# Side-chain recognition between a minibinder and an Oceanospirillaceae mobilization protein

The target was a mobilization protein from the bacterial family Oceanospirillaceae, or possibly one domain of it. Its binding site was almost entirely helical, a stretch of nonpolar side chains bordered by charged and polar ones.

Target sequence: MTKKTIEQQILEQEARLARLRKKKDAELTQIKIIVGALMLNAAQCDSELAMTMHNYLSSTASDRDKERLQETLKELLKLSTNSKNQPQAEPDADGWLNQG

Starting minibinder, 93 residues: SSEELNEEIKRLIDRLEEEADESAREFVRAVRLIFELVKDASEEDQREFKALVEEALEAVRAAKRAGIPSEEGVRPVLKKFFIFFMDIARRSQ

Folding the sequences together gives this model.
């Protein structure tokens, strides 16, 4: 029976660490996906949220990510300009709603 | 300290969940999920998130006083949660 070398022990611990990191990365990715989906769903009925999401992604996403998000960005822009969802008397430009 | 901030935030989220009606169930779920990213973030990020949760709790209370659903009351806060979420999600990579 072949005895385990120090090199084999190191490789086994490196593999264990890689598996744990992969699991944590997957959990964090799942959280981001779920929250993103919840925000996109909320934007369906909230034109100000849709505008905020569109502006943020357009200004901060890399060119590669913008290519992947093209359909999402078009949808967000469309939602942000939908007149039947726009508040008629909301003073959003002044920040009055934040002055509790 | 980070432990104290996270415990305060957890208590605020528990209170938010308790006081919000069923219409805001998905919002509260999103807040709890974002908190999972906040737990390992800087104390500055934790303080900022705490302030957002406090704002959401006040919005729920104001909605209750106005007789409107909690989901409707928290809409003005949603864009702030989105910006915060995106900023912290980008840094957690």
């Amino acid at each position: 029976m072949t005895k385990k070398t120090i090199e084999q022990q190191i490789l086994e611990q490196e593999a264990r660490l890689a598996r744990l990191r992969k699991k944590k990365d997957a959990e964090l990715t799942q959280i981001k996906i779920i929250v993103g989906a919840l925000m996109l769903n909320a934007a369906q009925c909230d034109s100000e949220l849709a505008m905020t999401m569109h502006n943020y992604l357009s200004s901060t996403a890399s060119d590669r990510d913008k290519e992947r998000l093209q359909e999402t960005l078009k949808e967000l822009l469309k939602l942000s300009t939908n007149s039947k969802n726009q508040p008629q008397a909301e003073p959003d430009a002044d920040g009055w709603l934040n002055q509790g | 300290s980070s432990e104290e901030l996270n415990e305060e935030i957890k208590r605020l989220i528990d209170r938010l969940e308790e006081e919000a009606d069923e219409s805001a169930r998905e919002f509260v779920r999103a807040v709890r999920l974002i908190f999972e990213l906040v737990k390992d973030a800087s104390e500055e990020d934790q303080r900022e998130f705490k302030a957002l949760v406090e704002e959401a709790l006040e919005a729920v209370r104001a909605a209750k006083r106005a007789g409107i659903p909690s989901e409707e009351g928290v809409r003005p806060v949603l864009k702030k949660f989105f910006i915060f979420f995106m900023d912290i999600a980008r840094r957690s990579q």

Two binder helices met the site. Helix 2 lay against target Ile31, Ile34, Val35 and Leu38, while helix 4 spanned a surface that included target Lys32, Met39, Leu49, Thr52 and Tyr56. Each variant was made from the best design so far, called the current lead, and compared with it. All structures and binding effects were computed, and only experiments could confirm them.

## L37M/F85L

In the starting binder, Leu37 rested on target Ile31, and Phe85 lay against target Lys32 and Val35. These two binder residues became methionine and leucine, respectively. Predicted binding for this variant was far weaker than that of the current lead.

No reliable bound arrangement emerged. Leucine may have been a poor substitute for the broad, flat ring, but its effect could not be separated from that of the more flexible methionine.

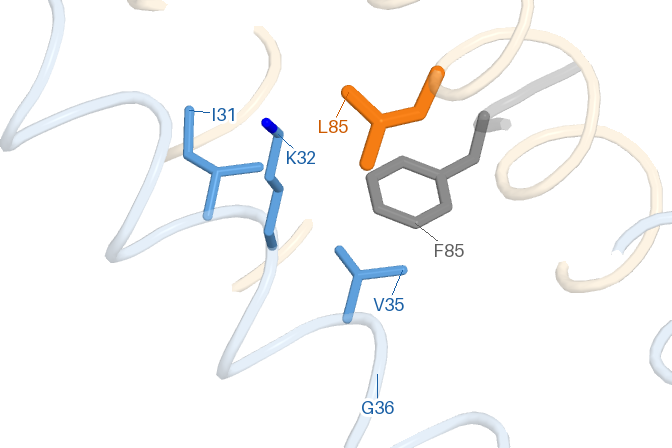
Binder change F85L, with the old side chain in gray, the new one in orange, and target Ile31, Lys32, Val35 and Gly36 in blue. Throughout, dashed lines are the polar contacts of just the one model drawn; a bond that most other predictions lack is treated as absent in the text.

## F85W

Binder Phe85, the helix 4 partner of target Lys32 and Val35, was enlarged to tryptophan. Carrying F85W, the binder was expected to attach much less firmly.

It could no longer be placed on the target with confidence. Since this change came alone, it showed that aromatic character was not sufficient here. The larger indole probably did not fit the space against the target helix.

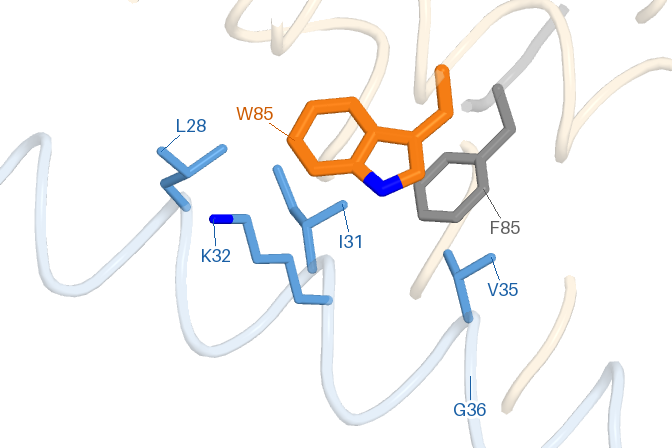
Binder change F85W beside target Leu28, Ile31, Lys32, Val35 and Gly36.

## E36R

Glu36, on binder helix 2, leaned against target Ile31, and arginine reversed its charge. With E36R, predicted binding weakened.

The arginine formed a salt bridge with target Glu27 but no longer covered target Ile31. An exposed ion pair competes with water and often yields little, so it may not have repaid the lost packing.

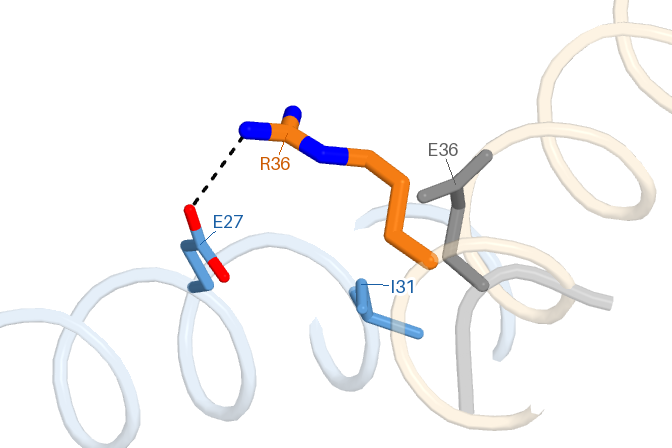
Binder change E36R with target Glu27 and Ile31.

## E36Y/F85I

Tyrosine replaced binder Glu36 beside target Ile31, and isoleucine replaced binder Phe85 over target Lys32 and Val35. The pair amounted to a large downgrade in computed binding.

The modelled complex was too uncertain to reveal new contacts. Isoleucine branches close to the backbone and may have lacked the reach of the phenyl ring, although the bulky tyrosine could also have contributed.

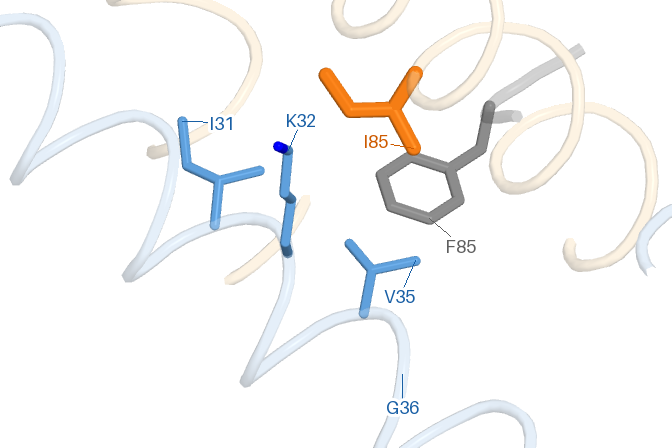
Binder change F85I near target Ile31, Lys32, Val35 and Gly36.

## I83T

Binder Ile83, which touched target Thr52 and Tyr56 from helix 4, became the smaller, more polar threonine. The binder bearing I83T performed about like the current lead in the predictions, and the change was not kept.

Threonine only grazed those two target residues. The packing supplied by isoleucine therefore seemed to contribute little.

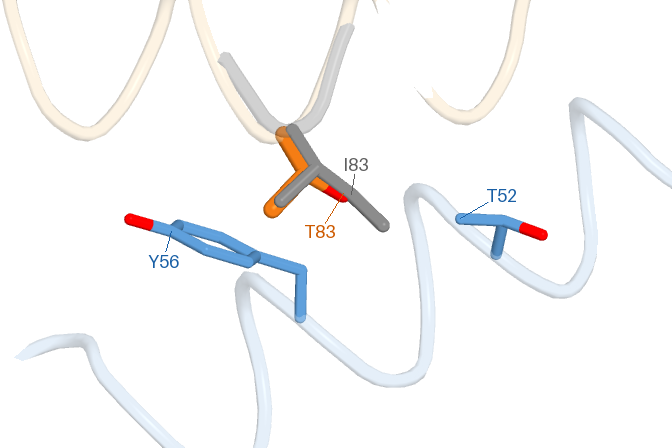
Binder change I83T with target Thr52 and Tyr56.

## F85Q/D87S

Glutamine took the place of binder Phe85 against target Lys32 and Val35. Serine replaced binder Asp87, a hydrogen-bond partner of target Tyr56. Relative to the current lead, F85Q/D87S made the modelled interaction far weaker.

No dependable binding geometry was found. A polar amide would plausibly be a poor neighbour for target Val35, but this variant did not distinguish that cost from any effect of removing the aspartate.

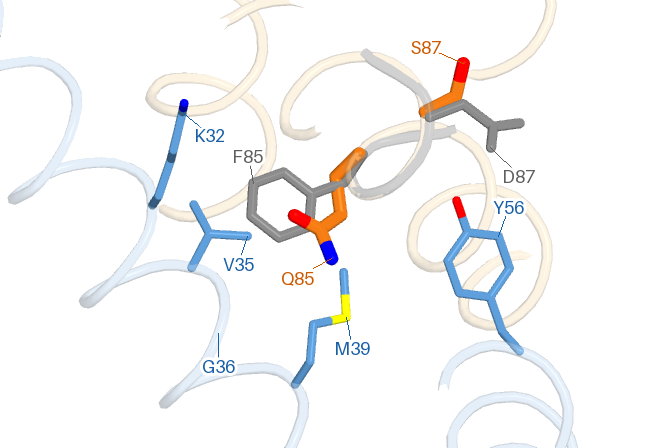
The F85Q/D87S variant laid onto the earlier design's pose, with target Lys32, Val35, Gly36, Met39 and Tyr56.

## E26L/F82W

Binder Glu26, on helix 2 next to target Leu38, became leucine. Binder Phe82, on helix 4 among target Met39, Met53 and Tyr56, became tryptophan. The computed binding of this variant was much weaker than that of the current lead.

The binder's position on the target was left unresolved. Tryptophan may have crowded the space that phenylalanine had occupied, though neither change was examined alone.

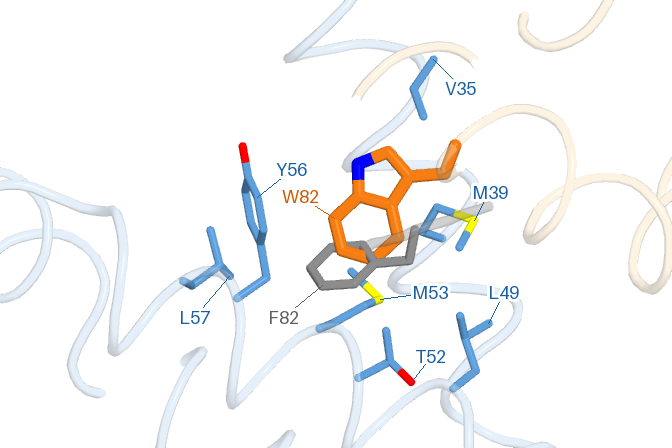
Binder change F82W among target residues including Met39, Leu49, Met53 and Tyr56.

## E55A/F85Y

Glu55, on binder helix 3, had no lasting contact with the target and became alanine. Binder Phe85, against target Lys32 and Val35, gained a hydroxyl as tyrosine. Carrying both changes, the binder was predicted to hold the target far less firmly.

The tyrosine still met target Val35 and now hydrogen-bonded to the backbone of target Lys32, in place of the earlier packing on that residue. Binder Ala30 gained contact with target Leu38, while binder Ala55 stayed out of the interface. These contacts did not readily explain so large a loss. Stripping water from the hydroxyl may have been costly, and an indirect effect of E55A remained possible.

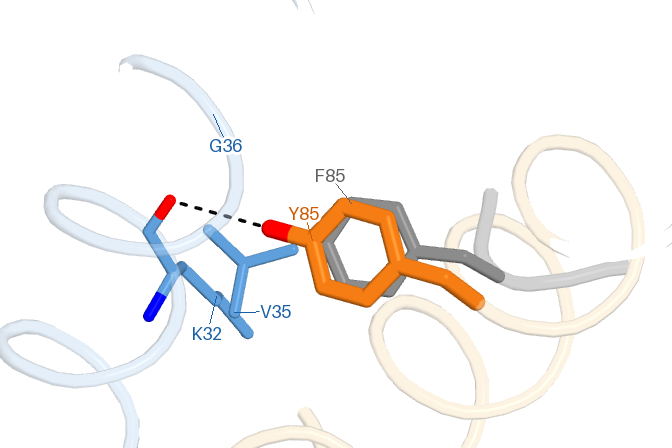
Binder change F85Y with target Lys32, Val35 and Gly36.

## L33Q

Leu33, on binder helix 2, nestled among target Ile31, Ile34 and Val35. It was exchanged for glutamine, which is similar in size but polar. With L33Q, computed binding weakened sharply.

Glutamine retained only the contact with target Val35. The aliphatic side chains of this patch offered an amide no hydrogen-bond partners, which probably explained their preference for leucine.

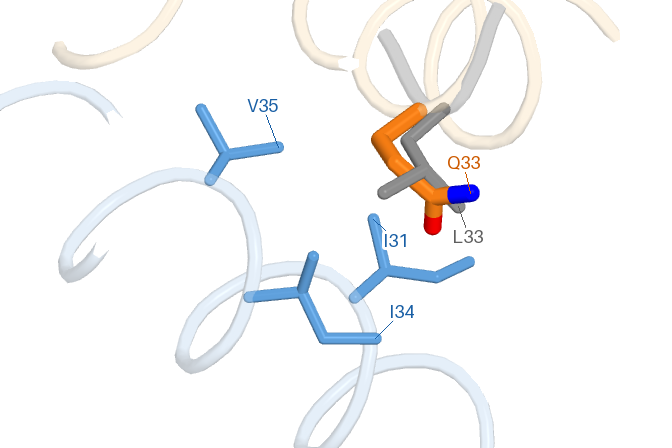
Binder change L33Q facing target Ile31, Ile34 and Val35.

## K79R

Lys79, on binder helix 4, formed a salt bridge with target Glu48 and touched target Thr52. Arginine preserved its positive charge. The change was a predicted upgrade to binding, and this variant replaced the starting design as the current lead.

The arginine lay along target Glu48, Leu49 and Thr52, and the salt bridge was no longer seen. The gain seemed to come from broader packing by the longer side chain and its flat guanidinium group.

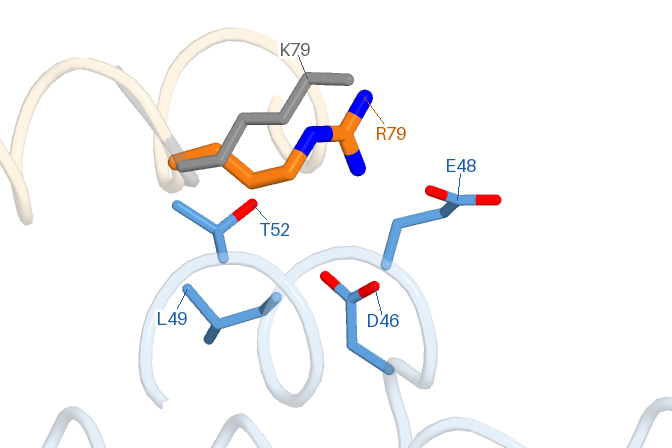
Binder change K79R with target Asp46, Glu48, Leu49 and Thr52.

## L33H/F82Y

In the lead carrying K79R, binder Leu33 touched target Ile31, Ile34 and Val35, and binder Phe82 touched target Met39, Thr52, Met53 and Tyr56. They became histidine and tyrosine, respectively. The binder bearing this pair fell far short of the current lead in predicted binding.

It had no well-defined placement on the target. Both changes brought polar atoms into largely nonpolar surroundings. The result for L33Q suggested that histidine alone might have been enough to cause the loss.

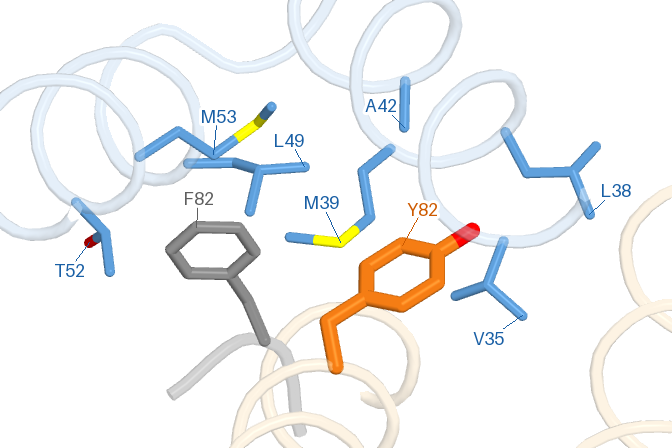
Binder change F82Y among target residues including Met39, Leu49, Thr52 and Met53.

## F82A

Alanine removed the ring with which binder Phe82 reached target Met39, Thr52, Met53 and Tyr56. Relative to the current lead, F82A made the modelled interaction neither clearly stronger nor weaker, and phenylalanine was retained.

Alanine touched only target Met39, but its neighbours adjusted. Binder Phe85 gained contact with target Gly36, and binder Met86 reached target Met53 and made a backbone hydrogen bond to target Tyr56. Binder Glu26 lost touch with target Leu38. Helix 4 may have settled closer to the target, compensating for the missing ring.

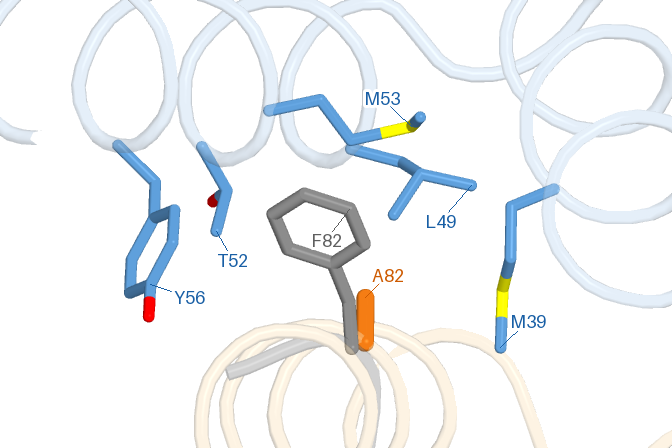
Binder change F82A with target Met39, Leu49, Thr52, Met53 and Tyr56.

## R75K/A89V

Toward one end of helix 4, binder Arg75 rested on target Asp46 and became lysine. Toward the other, binder Ala89 met target Lys32 through packing and a backbone hydrogen bond, and became valine. Predicted binding for this variant was stronger than that of the current lead, and both changes were carried forward with K79R.

The lysine kept the contact with target Asp46 and added a hydrogen bond to the backbone of target Cys45. The valine lay against target Lys32 without the earlier hydrogen bond, and binder Asp87 gained a backbone hydrogen bond to target Tyr56. The new polar contacts, the larger nonpolar surface of valine, or both could have supplied the benefit.

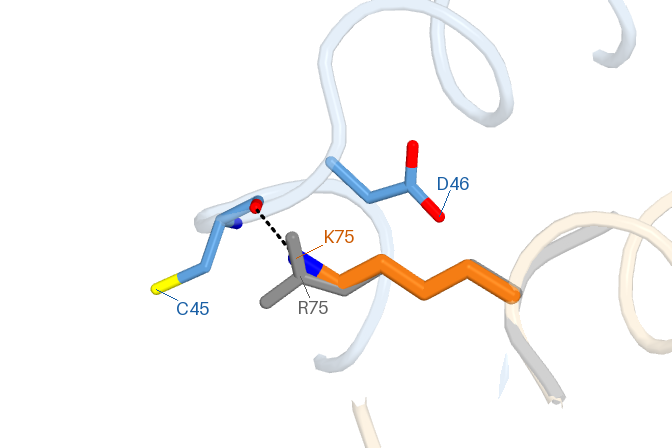
Binder change R75K beside target Cys45 and Asp46.

## E43S

Glu43, on binder helix 3, made no persistent contact with the target and was shortened to serine. Carrying E43S, the binder was expected to attach about as firmly as before, and the lead stood.

Serine also stayed clear of the target, which probably explained why losing the charge mattered so little.

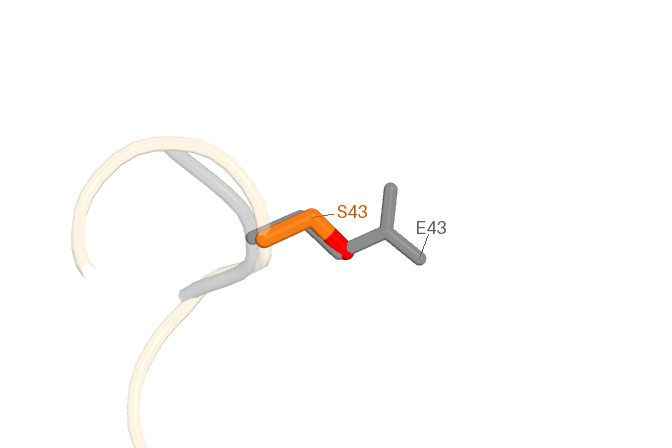
Binder change E43S, with no target residue close enough to be drawn.

## E36I/D87G

Isoleucine replaced binder Glu36 against target Ile31. Glycine replaced binder Asp87, which held target Tyr56 through backbone and side-chain hydrogen bonds. With E36I/D87G, computed binding held roughly steady, and neither change was adopted.

Isoleucine preserved the packing on target Ile31 that arginine had given up, while glycine scarcely reached target Tyr56. The aspartate's hydrogen bonds appeared dispensable, unless a gain from isoleucine had masked their loss.

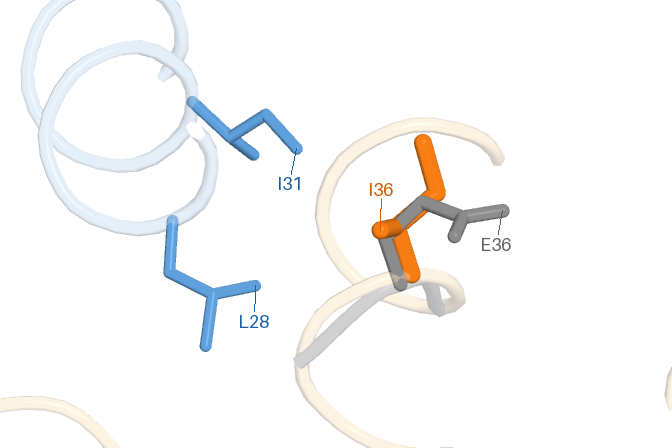
Binder change E36I with target Leu28 and Ile31.

## E7R

Binder Glu7 sat on helix 1, outside the interface, and arginine reversed its charge. The change was essentially neutral for predicted binding and was not kept.

Arginine likewise found no target partner. The backbone hydrogen bond between binder Asp87 and target Tyr56 disappeared, again suggesting that it counted for little.

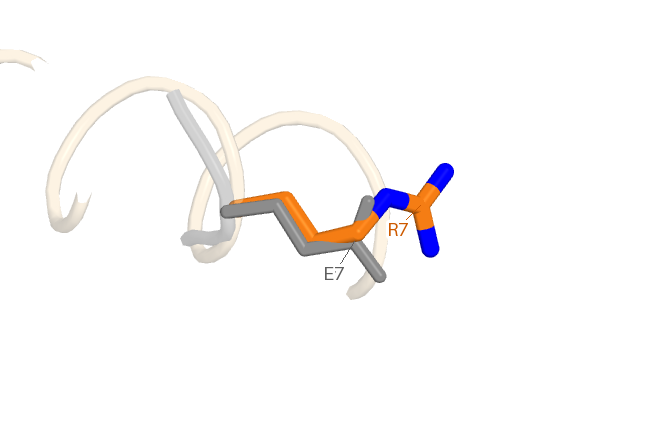
Binder change E7R, with no target residue near enough to appear.

## F82H/R90T

Histidine replaced binder Phe82 among target Met39, Thr52, Met53 and Tyr56. Threonine replaced binder Arg90, farther along helix 4, which hydrogen-bonded to target Tyr56 and touched target Thr60. The binder bearing F82H/R90T greatly underperformed the current lead in the predictions.

No credible complex was obtained. Because alanine had been tolerated at binder position 82, loss of the phenyl ring alone was an unlikely cause. Burying a polar imidazole, removing the arginine's contacts, or both may have been responsible.

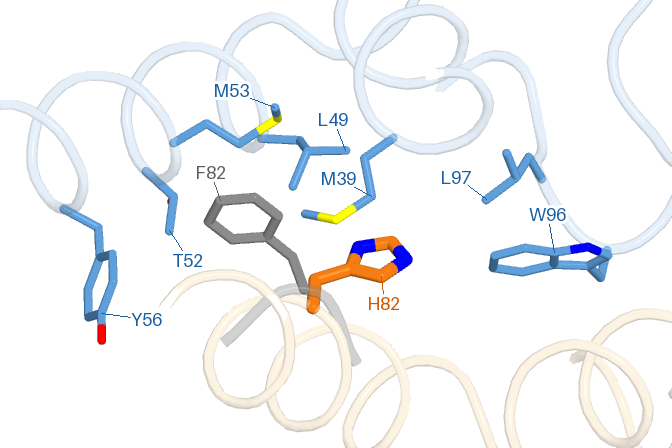
Binder change F82H among target residues including Met39, Thr52, Met53 and Tyr56.

## R75K/K79R/A89V and the preferences of the target

The best design overall combined K79R with R75K/A89V. It was predicted to bind far better than the starting design, and its interface was modelled with confidence.

Final sequence: SSEELNEEIKRLIDRLEEEADESAREFVRAVRLIFELVKDASEEDQREFKALVEEALEAVRAAKRAGIPSEEGVKPVLRKFFIFFMDIVRRSQ

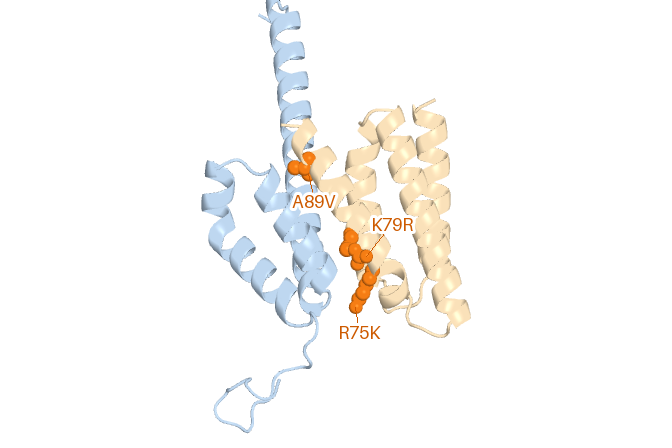
The whole final complex, with the target in pale blue, the binder in pale orange, and the side chains changed by R75K/K79R/A89V as orange spheres.

The predictions favored a closely fitted nonpolar centre, with binder Leu33 against target Ile31, Ile34 and Val35, and binder Phe85 against target Lys32 and Val35. Every variant that altered either position fared far worse, although only L33Q and F85W isolated the effect. Binder position 82, facing target Met39 and Met53, accepted phenylalanine or alanine. Larger or more polar rings there appeared only in paired changes, all strongly disfavored.

Around that centre, the predictions favored arginine at binder position 79, lying along target Glu48, Leu49 and Thr52, and the combination of binder Lys75 near the target's Asp46 loop with binder Val89 on target Lys32. Binder position 36 seemed best served by a side chain that stayed on target Ile31, while binder positions 7, 43, 83 and probably 87 allowed some latitude. The computed results argued against placing polar groups on the aliphatic patch, enlarging the central rings, or giving up nonpolar packing for a new salt bridge or hydrogen bond.